Q: The target is a cytoplasmic protein from Salmonella enterica.

Target sequence: MRDIVTFSADNAGPEPDGIKIRPCKYAVAQTGYLVSAAEFEFVPLWRFYCLHCDRPVKLVMAQGQEPAHFMHVDNDLSDIAGTCPFVLKA

Starting minibinder: MSEREEFYRILRILLRELVNSDPKNRKEFREILSMPPNESEIDMNAIFRMAIRLIAGYEELEDRMIEYYRKNRKEVIRAMRRELRRLLASQ

Co-folded model of the target and the binder:
């Protein structure tokens, strides 16, 4: 019925499901440098942050046809939906 | 126009917007520029990130700017320090 935190949808009304998270190619590593998801051969024990909103993101390695990317991980992104280009209002 | 020329033309526009839009940026950037270059690299990287945020939503342009910066980081940082000094001196 209810999805995990990244799917905060509740189909009580006529609107689409709540928040859609877009993958991003780049992030800010805990060192402060901009990094590409594609430069990693494995997921390091590092923290990454969204280059636009500074919220934590996780590195997801390439799988099948989907390239490596970063995705937002916070439980509640409703306060930045529509202002961060990678967190969309449905 | 070459990739390098396009990059610096756009970068200069973005840096000008950062300097002109907020007096706190002028103060902060002046403080960063007073540091030795080898001790302010992270701060310069943060300024580049602020510039990239101004073109959020222009994904293709954002990607080109980030890739050029990543491949030419030391060159770009040196050029950014020079441009920021120029912009701040005209204030």
């Amino acid at each position: 019925m209810r999805d995990i935190v990244t799917f905060s949808a509740d189909n009580a009304g006529p609107e689409p499901d709540g928040i859609k998270i877009r993958p991003c190619k780049y992030a800010v590593a805990q060192t402060g440098y901009l990094v590409s998801a594609a430069e990693f051969e494995f997921v390091p024990l590092w923290r990454f942050y969204c280059l636009h909103c500074d919220r934590p993101v996780k590195l997801v390695m390439a799988q099948g046809q989907e390239p490596a990317h970063f995705m937002h991980v916070d439980n509640d992104l409703s306060d930045i939906a529509g202002t961060c280009p990678f967190v969309l209002k449905a | 126009m070459s990739e390098r020329e396009e990059f610096y033309r756009i970068l200069r526009i973005l840096l000008r917007e950062l300097v002109n839009s907020d007096p706190k940026n002028r103060k902060e950037f002046r403080e960063i520029l007073s540091m030795p270059p080898n001790e302010s690299e992270i701060d310069m990287n943060a300024i580049f990130r602020m510039a990239i945020r101004l073109i959020a939503g222009y994904e293709e342009l954002e990607d080109r700017m980030i890739e050029y910066y990543r491949k030419n980081r030391k060159e770009v940082i040196r050029a950014m320090r020079r441009e920021l000094r120029r912009l701040l001196a005209s204030q």

A: All structures and binding outcomes here are computed predictions, not measurements.

Q: What happens with arginine in place of both Asn45 and Tyr69 on the binder?

A: This mutant is predicted to bind far worse. Asn45, on helix 3, originally hydrogen-bonds to the target's Gly32 backbone and touches its Tyr33, while Tyr69, on helix 4, meets target Leu34. Two new charges may suit this largely nonpolar patch poorly, but no reliable pose emerges.

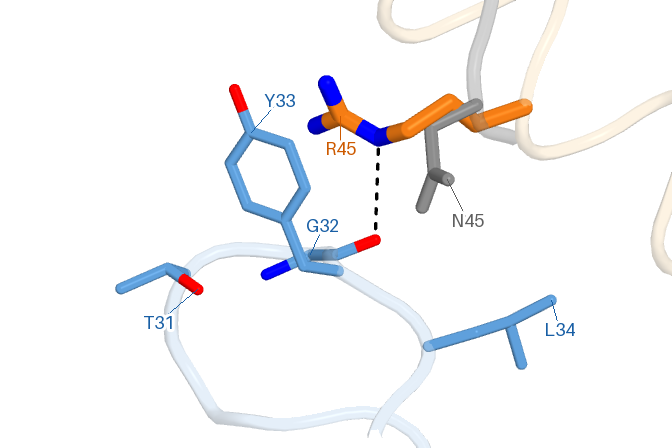
Arginine in place of Asn45 near target Gly32 and Tyr33, with the old side chain gray, the new one orange and target residues blue. Each close-up shows one of several predicted models, with close polar atoms joined by dashes; the text follows the consensus of the predictions, so the two can differ.

Q: And methionine in place of Asn45, alone?

A: It is predicted to bind better and becomes the working design. Methionine trades the hydrogen bond for packing against target Gly32 and Tyr33, suggesting that a flexible, greasy chain suits this spot. Elsewhere, binder Arg70 gains a hydrogen bond to the target's Leu34 backbone, and binder Glu41 loses hold of target Tyr33.

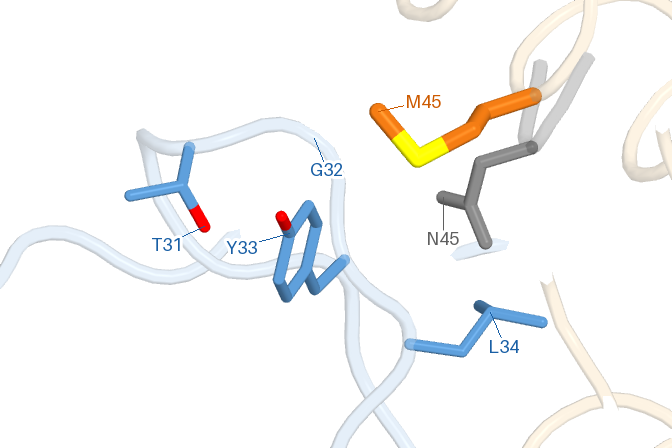
Methionine in place of Asn45, beside target Gly32 and Tyr33.

Q: What about methionine in place of Glu59 and lysine in place of Arg73?

A: Predicted binding is far worse, with no trustworthy pose. On helix 4, Glu59 normally forms a salt bridge with target Arg22, and Arg73 lies against target Tyr33. Methionine cannot keep that bridge, though either swap could be responsible.

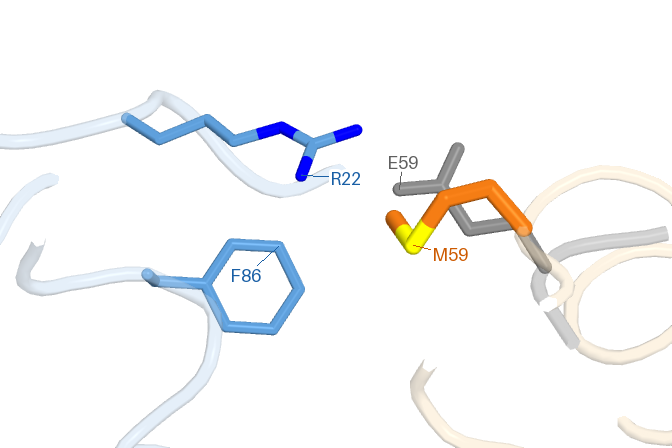
Methionine in place of Glu59, near target Arg22 and Phe86.

Q: Glycine in place of Glu59, with histidine in place of Arg70?

A: The pair is predicted to bind far worse, and its placement is uncertain. Arg70 ordinarily contacts target Tyr26 and Leu34 and pairs with target Glu39. Both positions probably lose their salt bridges, and glycine may also loosen helix 4.

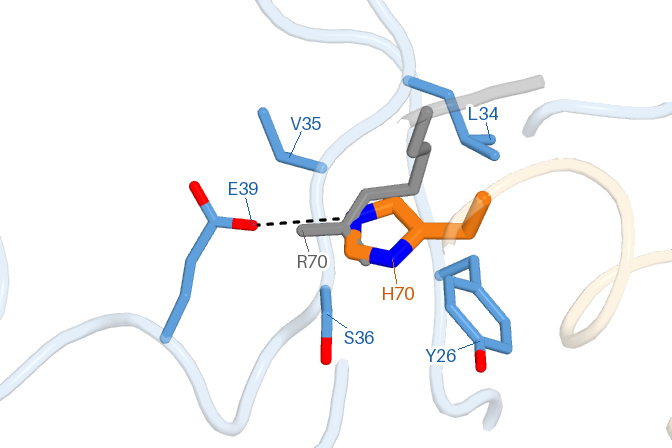
Histidine in place of Arg70, near target Tyr26, Leu34 and Glu39.

Q: How about histidine in place of Arg53 and arginine in place of Glu62?

A: Far worse binding is predicted, without a dependable pose. Arg53, on helix 3, normally hydrogen-bonds to the target's backbone at Leu51 and His52 and pairs with its Asp54, while Glu62 hydrogen-bonds to that same His52. Shortening one side chain and reversing the other's charge plausibly dismantles this polar network.

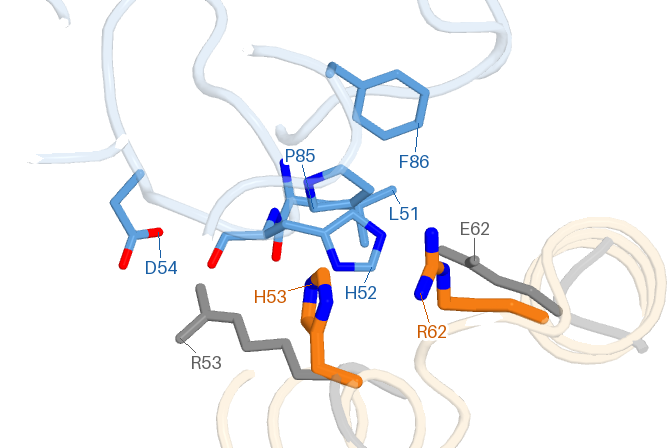
Histidine in place of Arg53 and arginine in place of Glu62, overlaid on the earlier pose near target Leu51, His52 and Asp54.

Q: What does tyrosine in place of Arg73 do?

A: It is predicted to bind far worse. Both side chains rest against target Tyr33, so the contacts do not explain the drop.

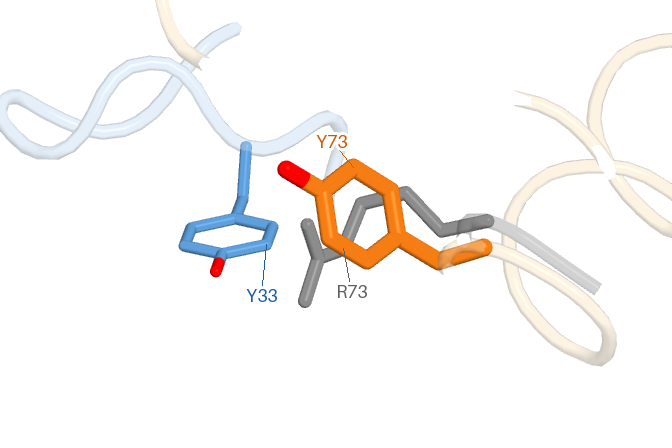
Tyrosine in place of Arg73, beside target Tyr33.

Q: Glutamate in place of Arg49, plus leucine in place of Ile66?

A: This mutant is predicted to bind far worse and cannot be placed reliably. In the working design, Arg49 on helix 3 touches target Val28 and Leu34, and Ile66 on helix 4 touches target Tyr26 and Leu34. A negative charge or altered branching could disturb this hydrophobic patch.

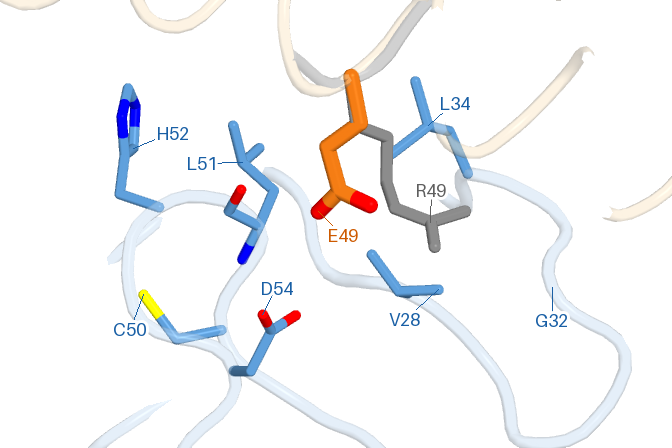
Glutamate in place of Arg49, overlaid on the earlier pose near target Val28 and Leu34.

Q: And histidine in place of Arg49 with aspartate in place of Glu59?

A: Binding is predicted to be far worse, leaving the pose unresolved. Histidine may fit target Val28 and Leu34 less well than arginine's flexible stem, and aspartate has less reach toward target Arg22, but their effects cannot be separated.

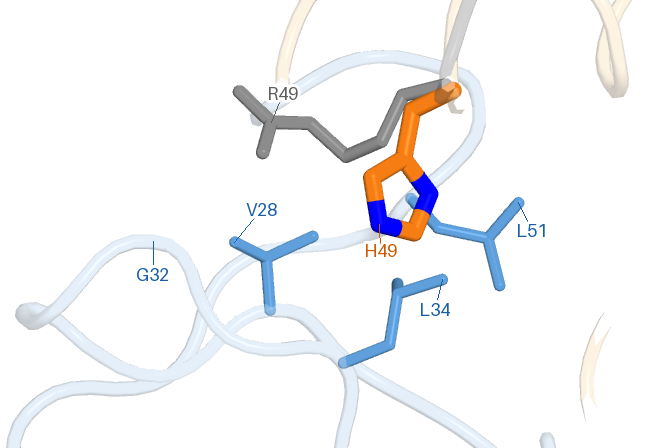
Histidine in place of Arg49, overlaid on the earlier pose near target Val28, Leu34 and Leu51.

Q: What about phenylalanine in place of both Glu41 and Tyr68?

A: The mutant is predicted to bind better, and both swaps join the working design. Glu41, on helix 3, has no lasting contact, whereas Phe41 settles against target Tyr33. Position 68 makes no stable contact either way. Aromatic packing is a plausible reason, although neither swap is tested alone.

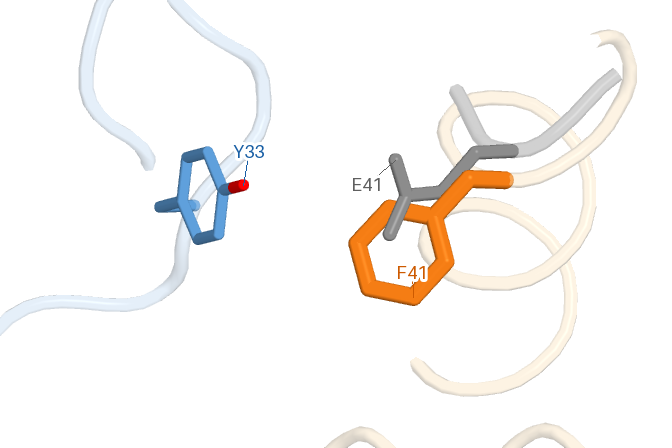
Phenylalanine in place of Glu41, beside target Tyr33.

Q: Glutamine in place of Arg49, and isoleucine in place of Arg70?

A: Together they are predicted to bind better, so both are kept. Gln49 retains contact with target Val28 and Leu51 but gives up the target's Leu34 and Gly32. Ile70 leaves target Tyr26 and the Glu39 salt bridge, sitting against target Val35 and Ser36, while binder Arg73 gains a hydrogen bond to the target's Leu34 backbone. The new contacts may outweigh those lost.

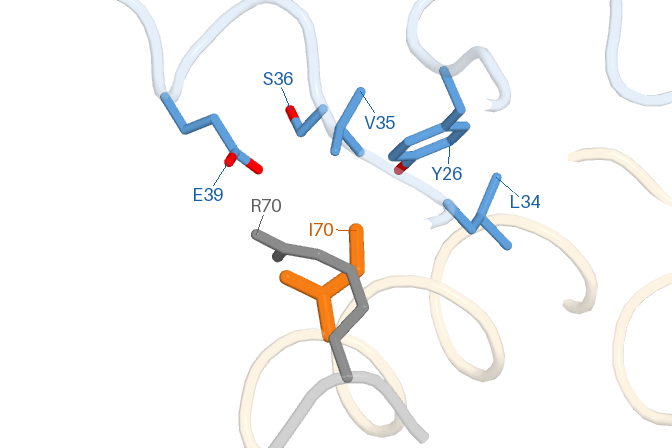
Isoleucine in place of Arg70, near target Val35, Ser36 and Glu39.

Q: How do tryptophan in place of Phe41 and leucine in place of Glu67 fare?

A: Predicted binding is about the same, so neither is adopted. Position 41 switches from packing to hydrogen bonding with target Tyr33. Leu67, on helix 4, still touches target Tyr26 without glutamate's hydrogen bond; binder Asp63 supplies one instead, perhaps compensating.

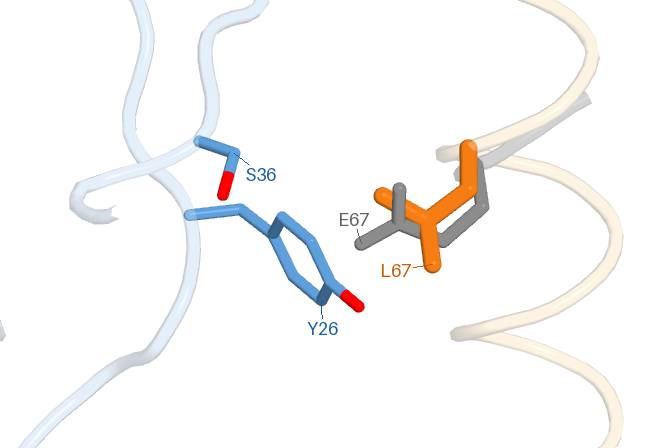
Leucine in place of Glu67, near target Tyr26 and Ser36.

Q: Valine in place of Ile66?

A: It is predicted to bind about equally well, and Ile66 stays. Valine is one carbon smaller but similarly branched, and still reaches target Tyr26 and Leu34, which may be enough.

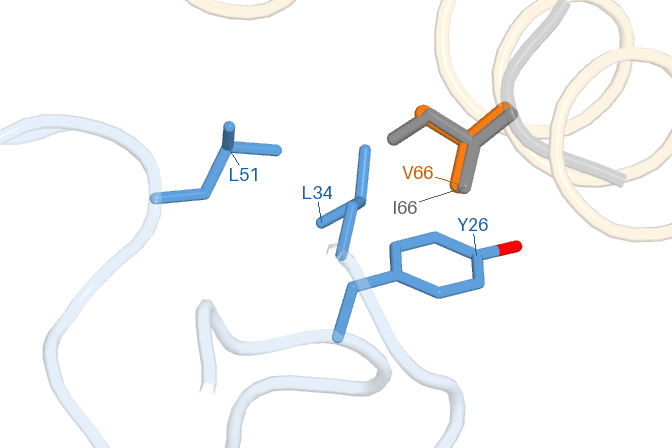
Valine in place of Ile66, near target Tyr26 and Leu34.

Q: What about aspartate in place of Glu59 with tryptophan in place of Arg73?

A: That combination is predicted to bind far worse. Asp59 keeps the bridge to target Arg22, and Trp73 still meets target Tyr33, but the hydrogen bond to the target's Leu34 backbone disappears. Given the earlier tyrosine mutant, position 73 may tolerate aromatic rings poorly, though aspartate could contribute.

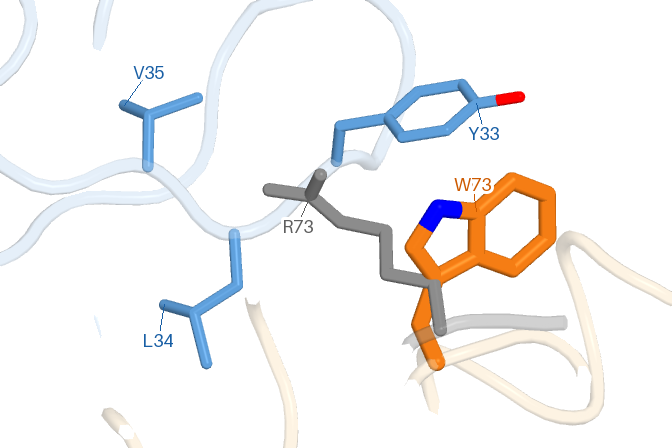
Tryptophan in place of Arg73, near target Tyr33 and Leu34.

Q: Valine in place of Met45 and tryptophan in place of Ile66?

A: These are predicted to bind far worse, with no convincing pose. Valine may fall short of methionine's contact with target Tyr33, while tryptophan may crowd the space isoleucine fills beside target Tyr26 and Leu34.

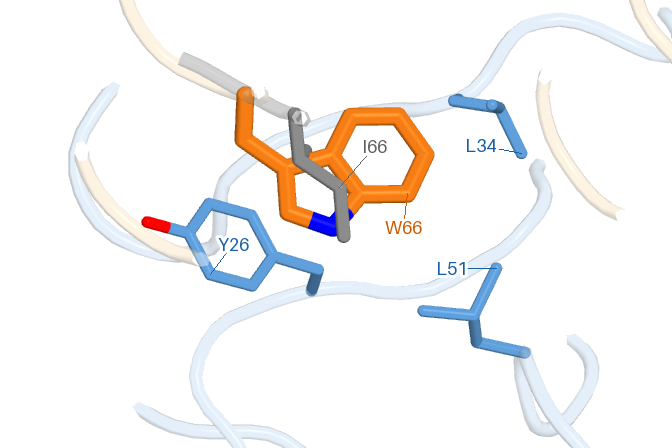
Tryptophan in place of Ile66, near target Tyr26, Leu34 and Leu51.

Q: And phenylalanine in place of Asp63?

A: Predicted binding is essentially unchanged, so Asp63 remains. This helix 4 aspartate pairs with target Lys25 and touches target Tyr26; the ring instead spreads across target Cys24, Lys25, Tyr26 and Phe86. Broader packing seems to offset the lost salt bridge.

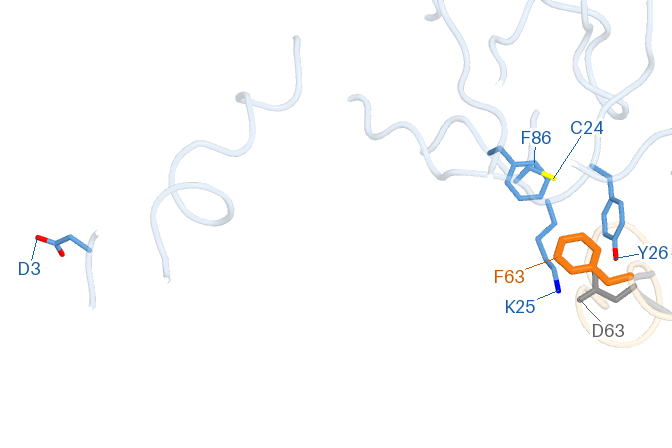
Phenylalanine in place of Asp63, near target Cys24, Lys25, Tyr26 and Phe86.

Q: Leucine in place of Phe48, with lysine in place of Glu59?

A: The mutant is predicted to bind far worse. Position 48, on helix 3, loses its contact with target Leu34, and position 59 its bridge to target Arg22. Leucine may be too small, and lysine may be repelled by that arginine.

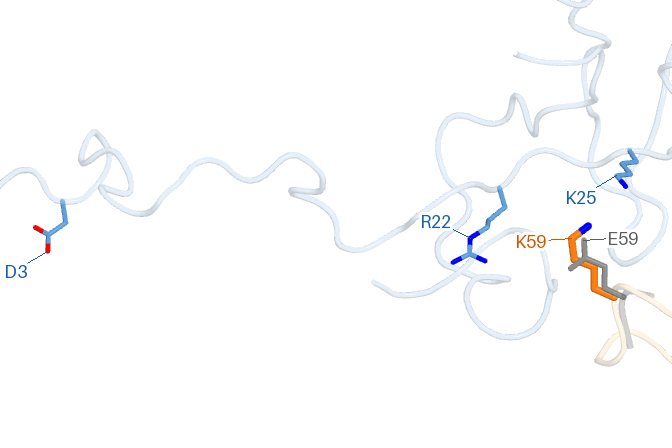
Lysine in place of Glu59, near target Arg22 and Lys25.

Q: What does valine in place of Gln49 do?

A: It is predicted to bind much the same, and Gln49 stays. Valine keeps target Leu51 but loses target Val28, suggesting that this second contact is dispensable here.

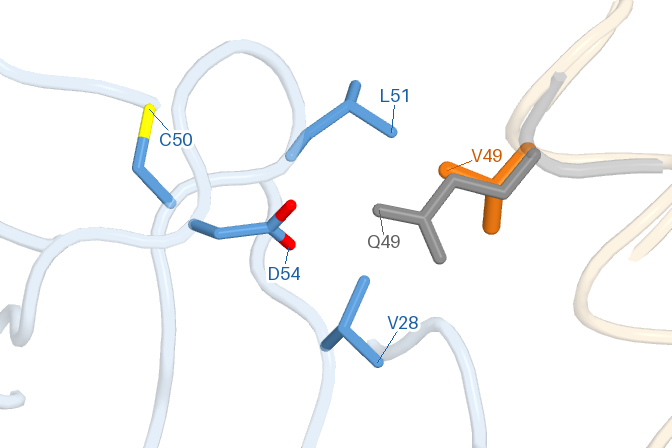
Valine in place of Gln49, near target Val28 and Leu51.

Q: Serine in place of Met45?

A: This one is predicted to bind worse. Methionine lies against target Tyr33, whereas serine only grazes target Gly32, Tyr33 and Leu34. Binder Arg73 also loses contact with that tyrosine. A small polar side chain probably leaves the patch underfilled.

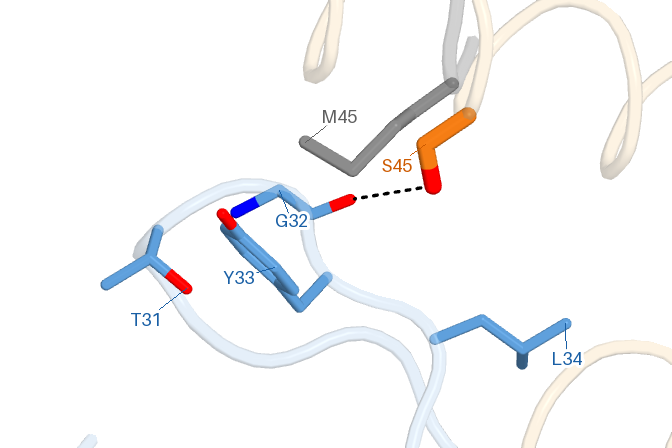
Serine in place of Met45, near target Gly32, Tyr33 and Leu34.

Q: Which design is best overall?

A: It has phenylalanine in place of Glu41 and Tyr68, methionine in place of Asn45, glutamine in place of Arg49 and isoleucine in place of Arg70. It is predicted to bind far better than the start, with a confidently modelled interface.

Final sequence: MSEREEFYRILRILLRELVNSDPKNRKEFREILSMPPNESFIDMMAIFQMAIRLIAGYEELEDRMIEFYIKNRKEVIRAMRRELRRLLASQ

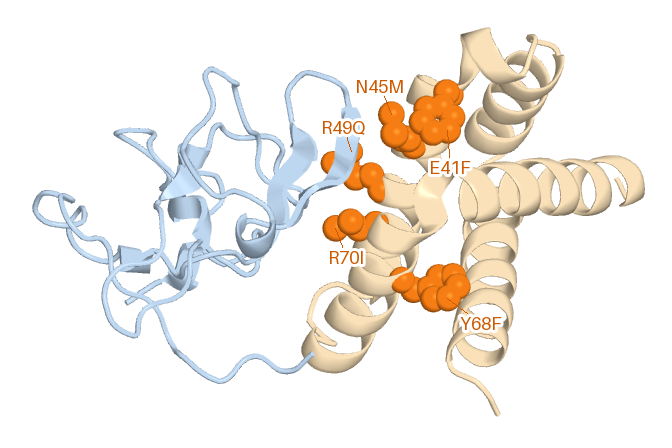
The final complex, with the target pale blue, the binder pale orange and side chains that differ from the start as orange spheres.

Q: What does this target want from a binder?

A: The predictions favor nonpolar coverage of the target strand from Gly32 to Ser36. On the binder, that means an aromatic ring at 41, a long hydrophobic chain at 45, and Phe48, Tyr69 and Ile70 alongside. Position 66 suits compact, branched isoleucine or valine, and 73 favors arginine.

Around that core, they favor keeping binder Glu59 near target Arg22, and binder Arg53 and Glu62 against the target's Leu51 to Asp54 loop, although this evidence comes from paired swaps. Position 49 accepts glutamine or valine, and 63 aspartate or phenylalanine.

The clearest things to avoid are serine at 45 and tyrosine at 73. Paired swaps also caution against replacing Glu59, shrinking Phe48, or putting tryptophan at 66 or 73.